A glutamate on one of the target's helices is the landmark of this site, meeting an arginine, a tyrosine and a proline from different loops of the starting binder. The target is a GatB/YqeY domain-containing protein from Hyphomicrobiales, and the binder is a nanobody.

Target sequence: MSLIAQIKTDLLESRKARTDAVRTALLTTLSAEIATVGKTKENRDTTEEEASAVVRKFVKNAGQTLSDLEKAGRDTGAIQHELAILKAYLPAAPTIEELEAAIAEIVAGSDATGGKPGALRGLVMKNLKDRFGDRFDGAAAAPVVGRVLGA

Starting nanobody: QVQLVESGGGSVQAGGSLRLSCAASGNISSIRVMGWFRQGPGKEREGVASIYTNADVTYYTDSVKGRFTISQDNAKNTIYLQMNSLKPEDTAMYFCAGAKSPGFSLLLESQFDYWGRGTQVTVSS

Predicted structure:
Amino acid sequence: MSLIAQIKTDLLESRKARTDAVRTALLTTLSAEIATVGKTKENRDTTEEEASAVVRKFVKNAGQTLSDLEKAGRDTGAIQHELAILKAYLPAAPTIEELEAAIAEIVAGSDATGGKPGALRGLVMKNLKDRFGDRFDGAAAAPVVGRVLGA
Amino acid sequence: QVQLVESGGGSVQAGGSLRLSCAASGNISSIRVMGWFRQGPGKEREGVASIYTNADVTYYTDSVKGRFTISQDNAKNTIYLQMNSLKPEDTAMYFCAGAKSPGFSLLLESQFDYWGRGTQVTVSS
């Protein structure tokens, strides 16, 4: 099932169930923003790639909201729930095992022979992003990178 | 340029009602969310209500749920805040705000890009 079709189906199910108002509001907003993209650009249907970009934008914005709430010492339950819902529409993040294997390959292929301490970490993060594309989650990867590189 | 102009503030006794309006003008096609913030005496500015303009999805801070209603008239590029059952604690300068980034549950000051000058609401005992 396409991303757009799955979001529409999930929205209809959420409205019918009426057990998760946060989910229903989020999916209503997401569905409306997705529909707007194609309509605004060329008065056409939104593509699956465009819809994926909207979901990623929502994830980014929700991540910033979470950070802001944490700094303010406020409750994060609703935004964490929203993030979990949104991330389920994106490709599954690499497992810790997948990240460790990729990091090892990057380090083994690296010609770093005494560079600055932070340069290897940055190189690894960039290569992980290039390798995993949409599956890459910098916040999830950073601790694994630090641990494998020996901090 | 985006301009947000609030109106409808004033003084009212506790239990009364007021309706605030905020008209948006300028390059408003970039705005995805509009909302109301308030700042009481000696307090930090806090989010009150917001609306995702493309689908009428609304959010409220807990202290106003059931009493305040945000709404919009897209033809006039205007949002409203209907404030019922007003309490002295609602006394504040009320600001209209706009955000370029679409999102859910936008009630944090840092999420908003454009701001009005505010309109005073005073609720006496």

All structures and binding changes here are computed rather than measured. Numbering runs sequentially along each chain and follows no antibody scheme.

The first design edits Pro102 to Gly in the binder's CDR3, and predicted binding worsens relative to the start. Proline rests against the target's Glu33, that landmark glutamate, and Phe58, while its backbone hydrogen-bonds to target Asn61. Glycine keeps the bond but loses the packing, which suggests that the ring contributes contact, stiffness or both. Proline stays.

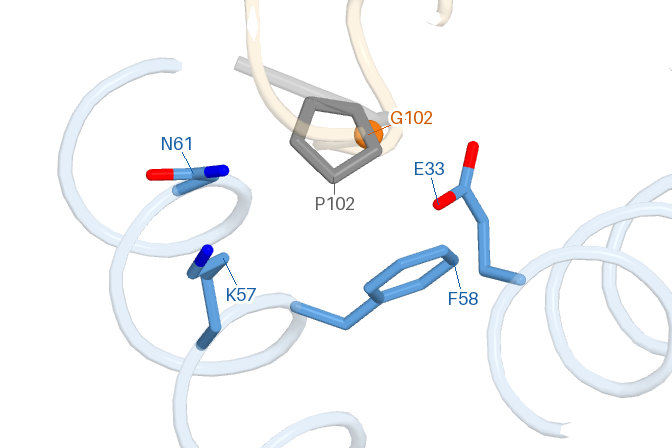
Pro102 to Gly, with the old side chain in gray, the new residue in orange, and target Glu33, Lys57, Phe58 and Asn61 in blue. Only one of the repeated predictions is pictured each time, with dashes for its possible hydrogen bonds; some don't hold up in repeat predictions, and the text doesn't count them.

Editing Ser105 to Glu in CDR3 is estimated to diminish binding sharply. Serine hydrogen-bonds to the target's Glu82, whereas the edited binder cannot be placed with confidence. A longer, negative side chain beside another carboxylate is a plausible cause, and the edit is dropped.

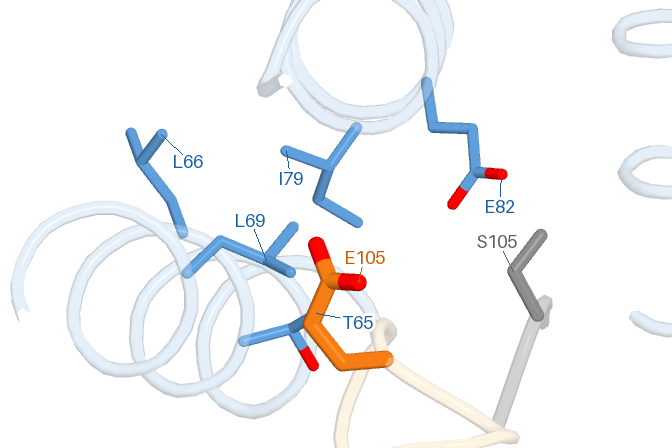
Ser105 to Glu, laid onto the earlier pose, with target Thr65, Leu66, Leu69, Ile79 and Glu82.

With Phe104 to Tyr in CDR3, predicted binding goes down. Phenylalanine lies against the target's Leu26 and Glu82. Tyrosine adds only a hydroxyl, which may be hard to accommodate there, though its pose is too uncertain to tell. Phenylalanine is kept.

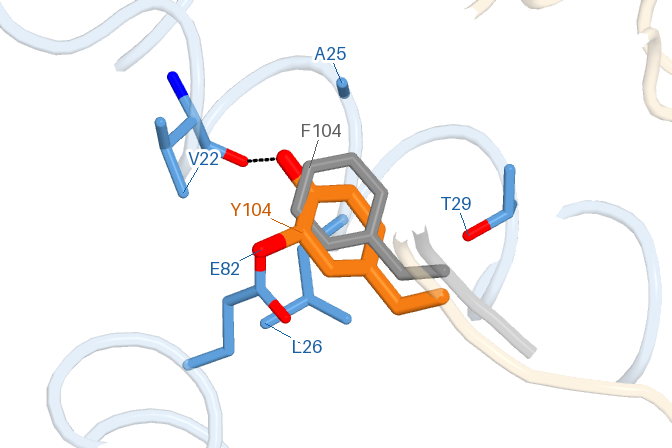
Phe104 to Tyr, with target Val22, Ala25, Leu26, Thr29 and Glu82.

Carrying Arg32 to Glu in CDR1, the binder is expected to bind far worse. Arginine forms a salt bridge with the target's Glu33, so reversing its charge probably turns attraction into repulsion. No reliable pose emerges, and arginine stays.

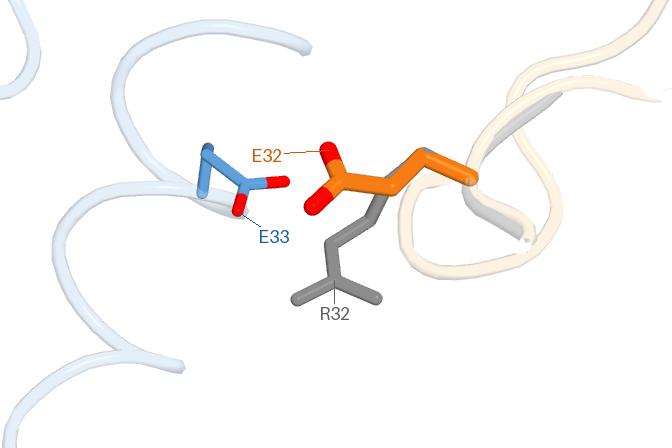
Arg32 to Glu, laid onto the earlier pose, with target Glu33.

The design with Val57 to Arg in CDR2 looks like a large step backward in predicted binding. Valine sits against the target's Ala25 and Thr28, small residues that let a compact side chain come close to the helix. Long, charged arginine may not fit there, although its placement is unresolved. The edit is discarded.

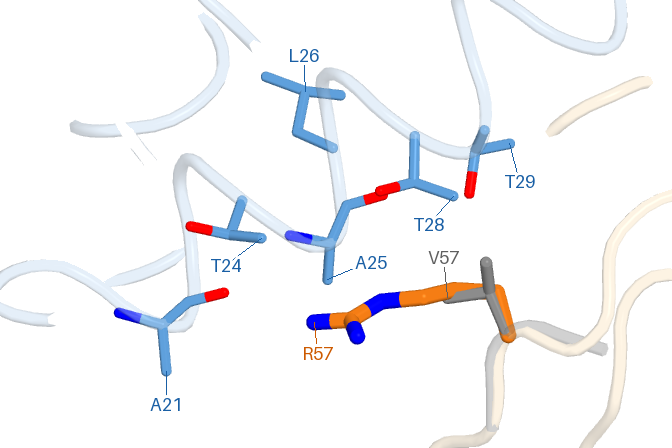
Val57 to Arg, laid onto the earlier pose, with target residues including Ala25, Thr28 and Thr29.

Against the same baseline, Gln111 to Gly in CDR3 greatly lowers computed affinity. Glutamine hydrogen-bonds to the target's Thr65, and glycine has no side chain to offer. The new complex is uncertain, so either the missing bond or a floppier loop could be responsible. The start remains the best design so far.

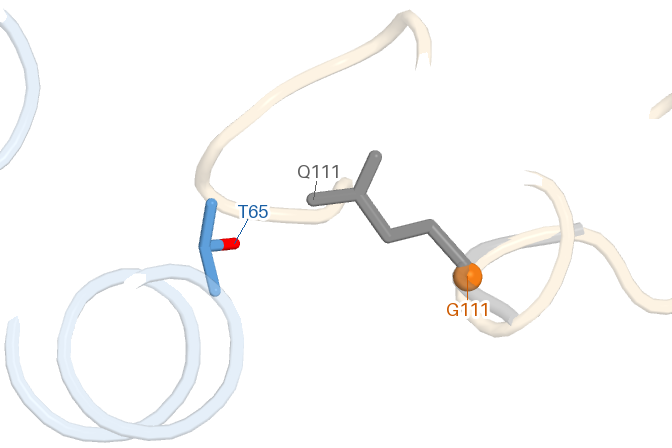
Gln111 to Gly, laid onto the earlier pose, with target Thr65.

The next edit is Asn54 to Ile in CDR2, and predicted binding improves. Asparagine only grazes the target's Glu33 and Thr36, and isoleucine brushes these along with Ala32. A nonpolar side chain may suit the methyl groups of alanine and threonine, but such light contacts explain little. Ile54 is carried forward.

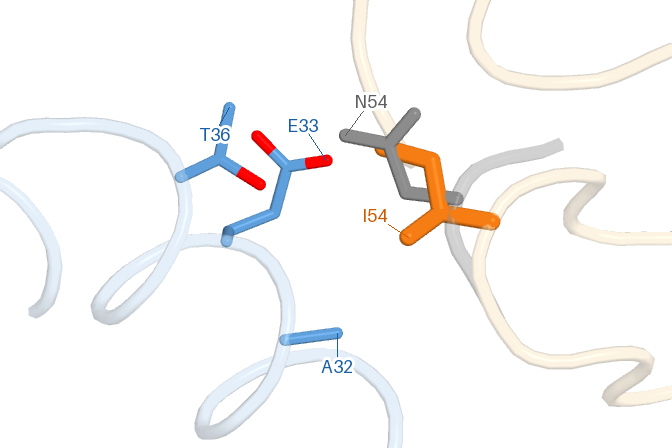
Asn54 to Ile, with target Ala32, Glu33 and Thr36.

On this new background, Tyr52 to Asp in CDR2 is estimated to weaken binding severely. Tyrosine lies across the target's Thr29, Ala32 and Glu33 and hydrogen-bonds to that glutamate. Aspartate scarcely reaches Thr29, the binder shifts, and its Gln111 loses the bond to target Thr65. Negative charge near Glu33 may be to blame. Tyrosine stays.

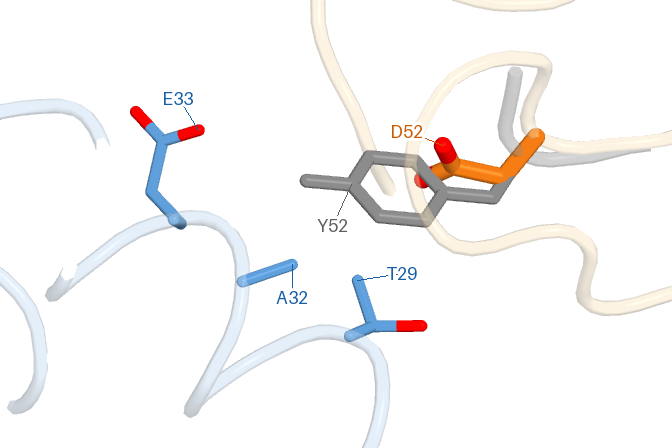
Tyr52 to Asp, with target Thr29, Ala32 and Glu33.

With Tyr52 to Met on the binder, predicted binding falls far below the best design so far. Methionine cannot reproduce tyrosine's hydrogen bond to target Glu33, but without a trustworthy pose the cause is unclear. Since methionine is neutral, charge cannot explain every loss at this position. The edit is set aside.

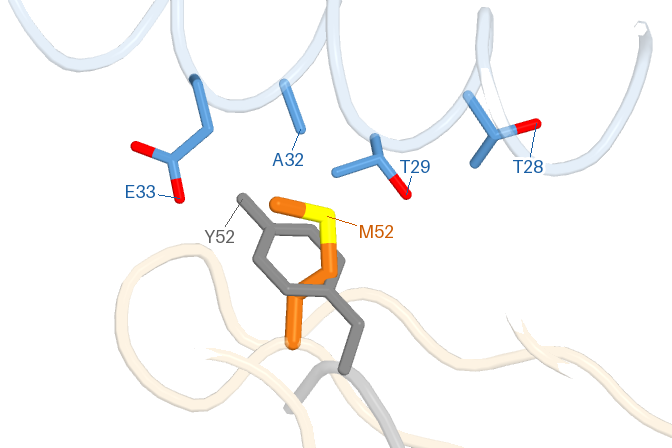
Tyr52 to Met, with target Thr28, Thr29, Ala32 and Glu33.

Carrying Leu108 to Ile in CDR3, the binder is expected to bind about as well as before. Both isomers contact the target's Leu69, and isoleucine also reaches Thr65. Elsewhere, binder Ile54 and Ala55 settle against target Glu33 and Thr28 respectively, while binder Pro102 leaves Glu33. Similar hydrophobic chemistry seems to serve equally well, and leucine is retained.

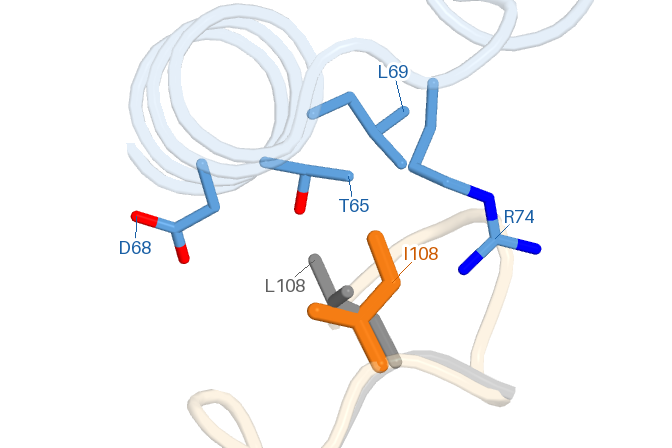
Leu108 to Ile, with target Thr65, Asp68, Leu69 and Arg74.

The design with binder Val57 to Trp looks like a major setback in modelled binding. Valine's fit against target Ala25 and Thr28 gives way to a poorly defined complex. Tryptophan and arginine differ chemically but are both large, so limited room is a reasonable inference. Valine stays.

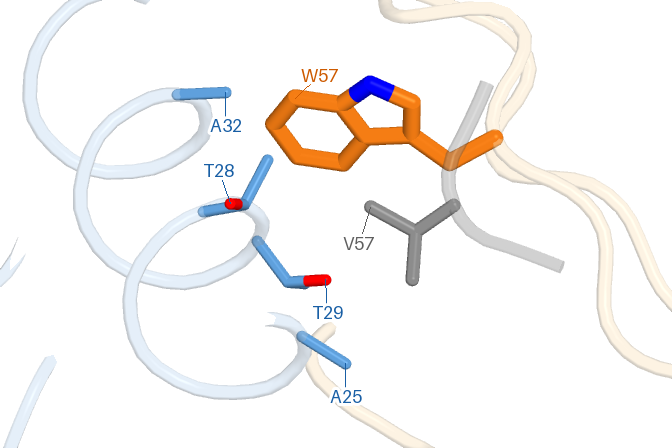
Val57 to Trp, with target Ala25, Thr28, Thr29 and Ala32.

Relative to the best design so far, Ser101 to Arg in CDR3 raises predicted affinity. Serine just skims the target's Asn61. Arginine lies along Asn61 and Gln64 and hydrogen-bonds to the Asn61 backbone, so its reach probably helps. Binder Ile54 and Ala55 also gain packing against target Glu33 and Thr28, while binder Pro102 trades target Glu33 for Lys57. Arg101 is carried forward with Ile54.

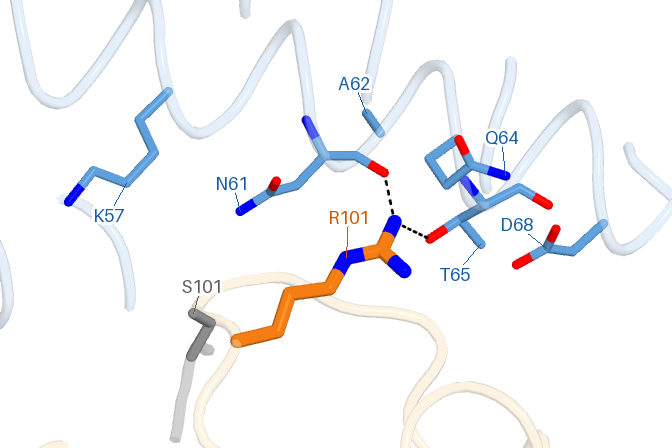
Ser101 to Arg, with target residues including Lys57, Asn61, Gln64 and Thr65.

Editing Ala55 to Phe in CDR2 is estimated to diminish binding greatly. Alanine's methyl group rests on the target's Thr28, and an aromatic ring may need more room than is available. The edited binder has no dependable pose to confirm this. Alanine is kept.

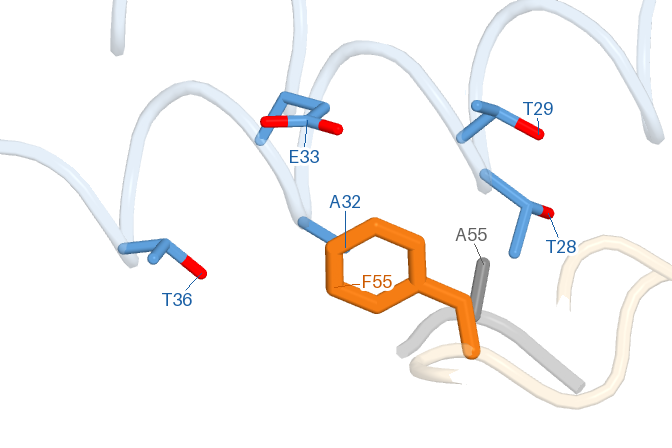
Ala55 to Phe, with target Thr28, Thr29, Ala32, Glu33 and Thr36.

With Tyr52 to Ser on the binder, predicted binding goes up. Serine gives up tyrosine's packing and its hydrogen bond to target Glu33, and only grazes target Thr29. Binder Ile54 moves from target Glu33 to Thr36, while binder Pro102 and Phe104 pick up target Glu33 and Ala25. Binder Arg101 loses its hydrogen bond and its contact with target Gln64.

These exchanges do not clearly explain the gain. A small, neutral residue may let the loops settle in a way that charged aspartate and longer methionine do not, although those were tried before Arg101 was present. Ser52 joins the best design so far.

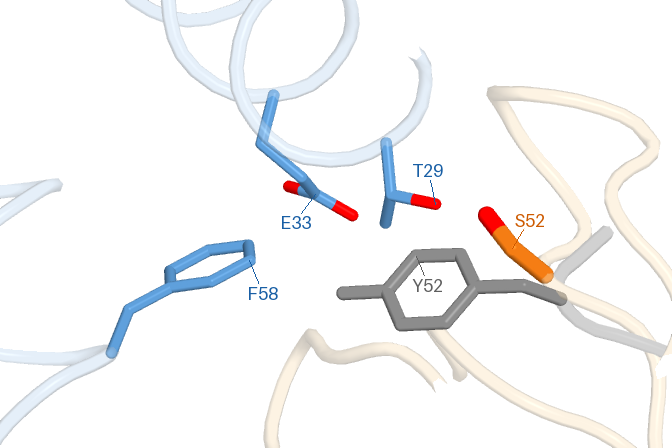
Tyr52 to Ser, with target Thr29, Glu33 and Phe58.

Carrying Arg101 to Ser, which restores the starting residue, the binder is expected to bind far worse. Arginine's packing against target Asn61 dwindles to a faint touch, although binder Pro102 regains its backbone hydrogen bond to that residue. Arginine therefore appears valuable even without its own hydrogen bond, and it stays.

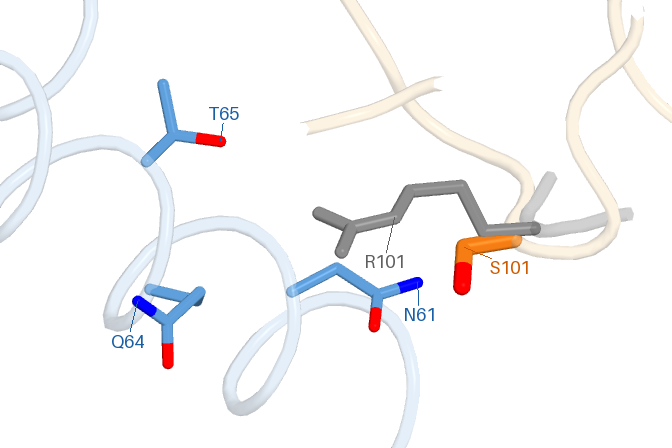
Arg101 to Ser, with target Asn61, Gln64 and Thr65.

The design with Leu108 to Pro in CDR3 looks like a step backward in predicted binding. Proline contacts the target's Thr65 in place of Leu69. Binder Phe104 shifts from target Ala25 to Phe58 and Ala62, and binder Tyr59 picks up target Ala25. Leucine and isoleucine both reach Leu69, so losing that contact may matter, as may proline's constraint on the backbone. Leucine stays.

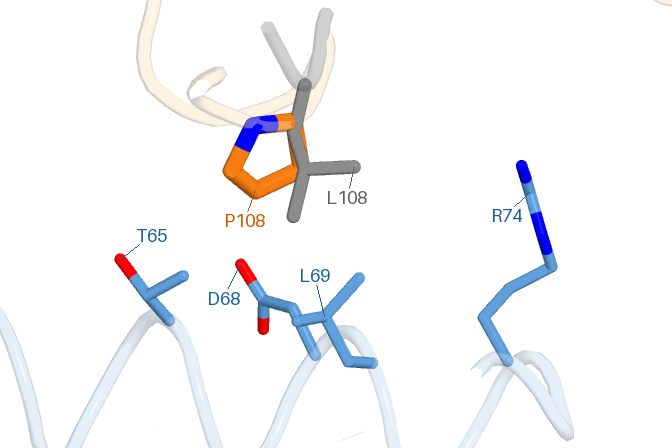
Leu108 to Pro, with target Thr65, Asp68, Leu69 and Arg74.

The best design overall combines Tyr52 to Ser, Asn54 to Ile and Ser101 to Arg. It is predicted to bind far better than the start, with a confidently modelled interface.

Final nanobody: QVQLVESGGGSVQAGGSLRLSCAASGNISSIRVMGWFRQGPGKEREGVASISTIADVTYYTDSVKGRFTISQDNAKNTIYLQMNSLKPEDTAMYFCAGAKRPGFSLLLESQFDYWGRGTQVTVSS

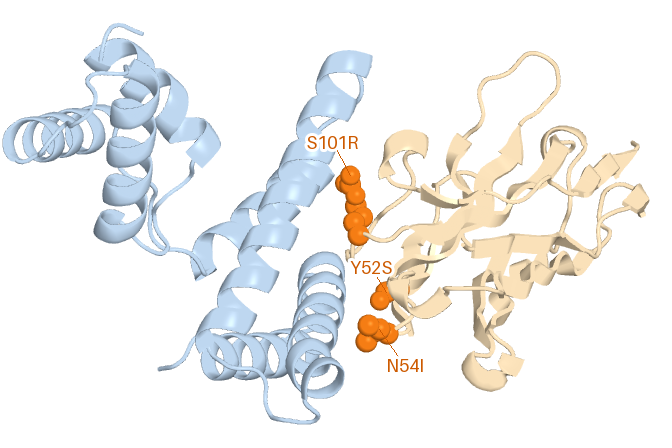
The final complex, with the target in pale blue, the binder in pale orange and the side chains that differ from the start as orange spheres.

Against this helical surface, the predictions favor a binder that keeps well-matched polar partners: positive Arg32 for the target's Glu33, small Ser105 for its Glu82, and Gln111 for its Thr65. Binder Ser110 also hydrogen-bonds to target Asp68, though no edit tests it. For packing, they favor CDR3 with a long arginine at 101 against target Asn61, proline at 102 against Phe58, phenylalanine at 104 against Leu26, and leucine or isoleucine at 108 against Leu69.

In the binder's CDR2, they favor modest, uncharged side chains: serine at 52, at least alongside Arg101, isoleucine at 54, alanine at 55 and valine at 57. They argue against acidic residues near the target's Glu33 or Glu82, bulk at binder positions 55 and 57, methionine at 52, tyrosine at 104, proline at 108, and glycine at 102 or 111.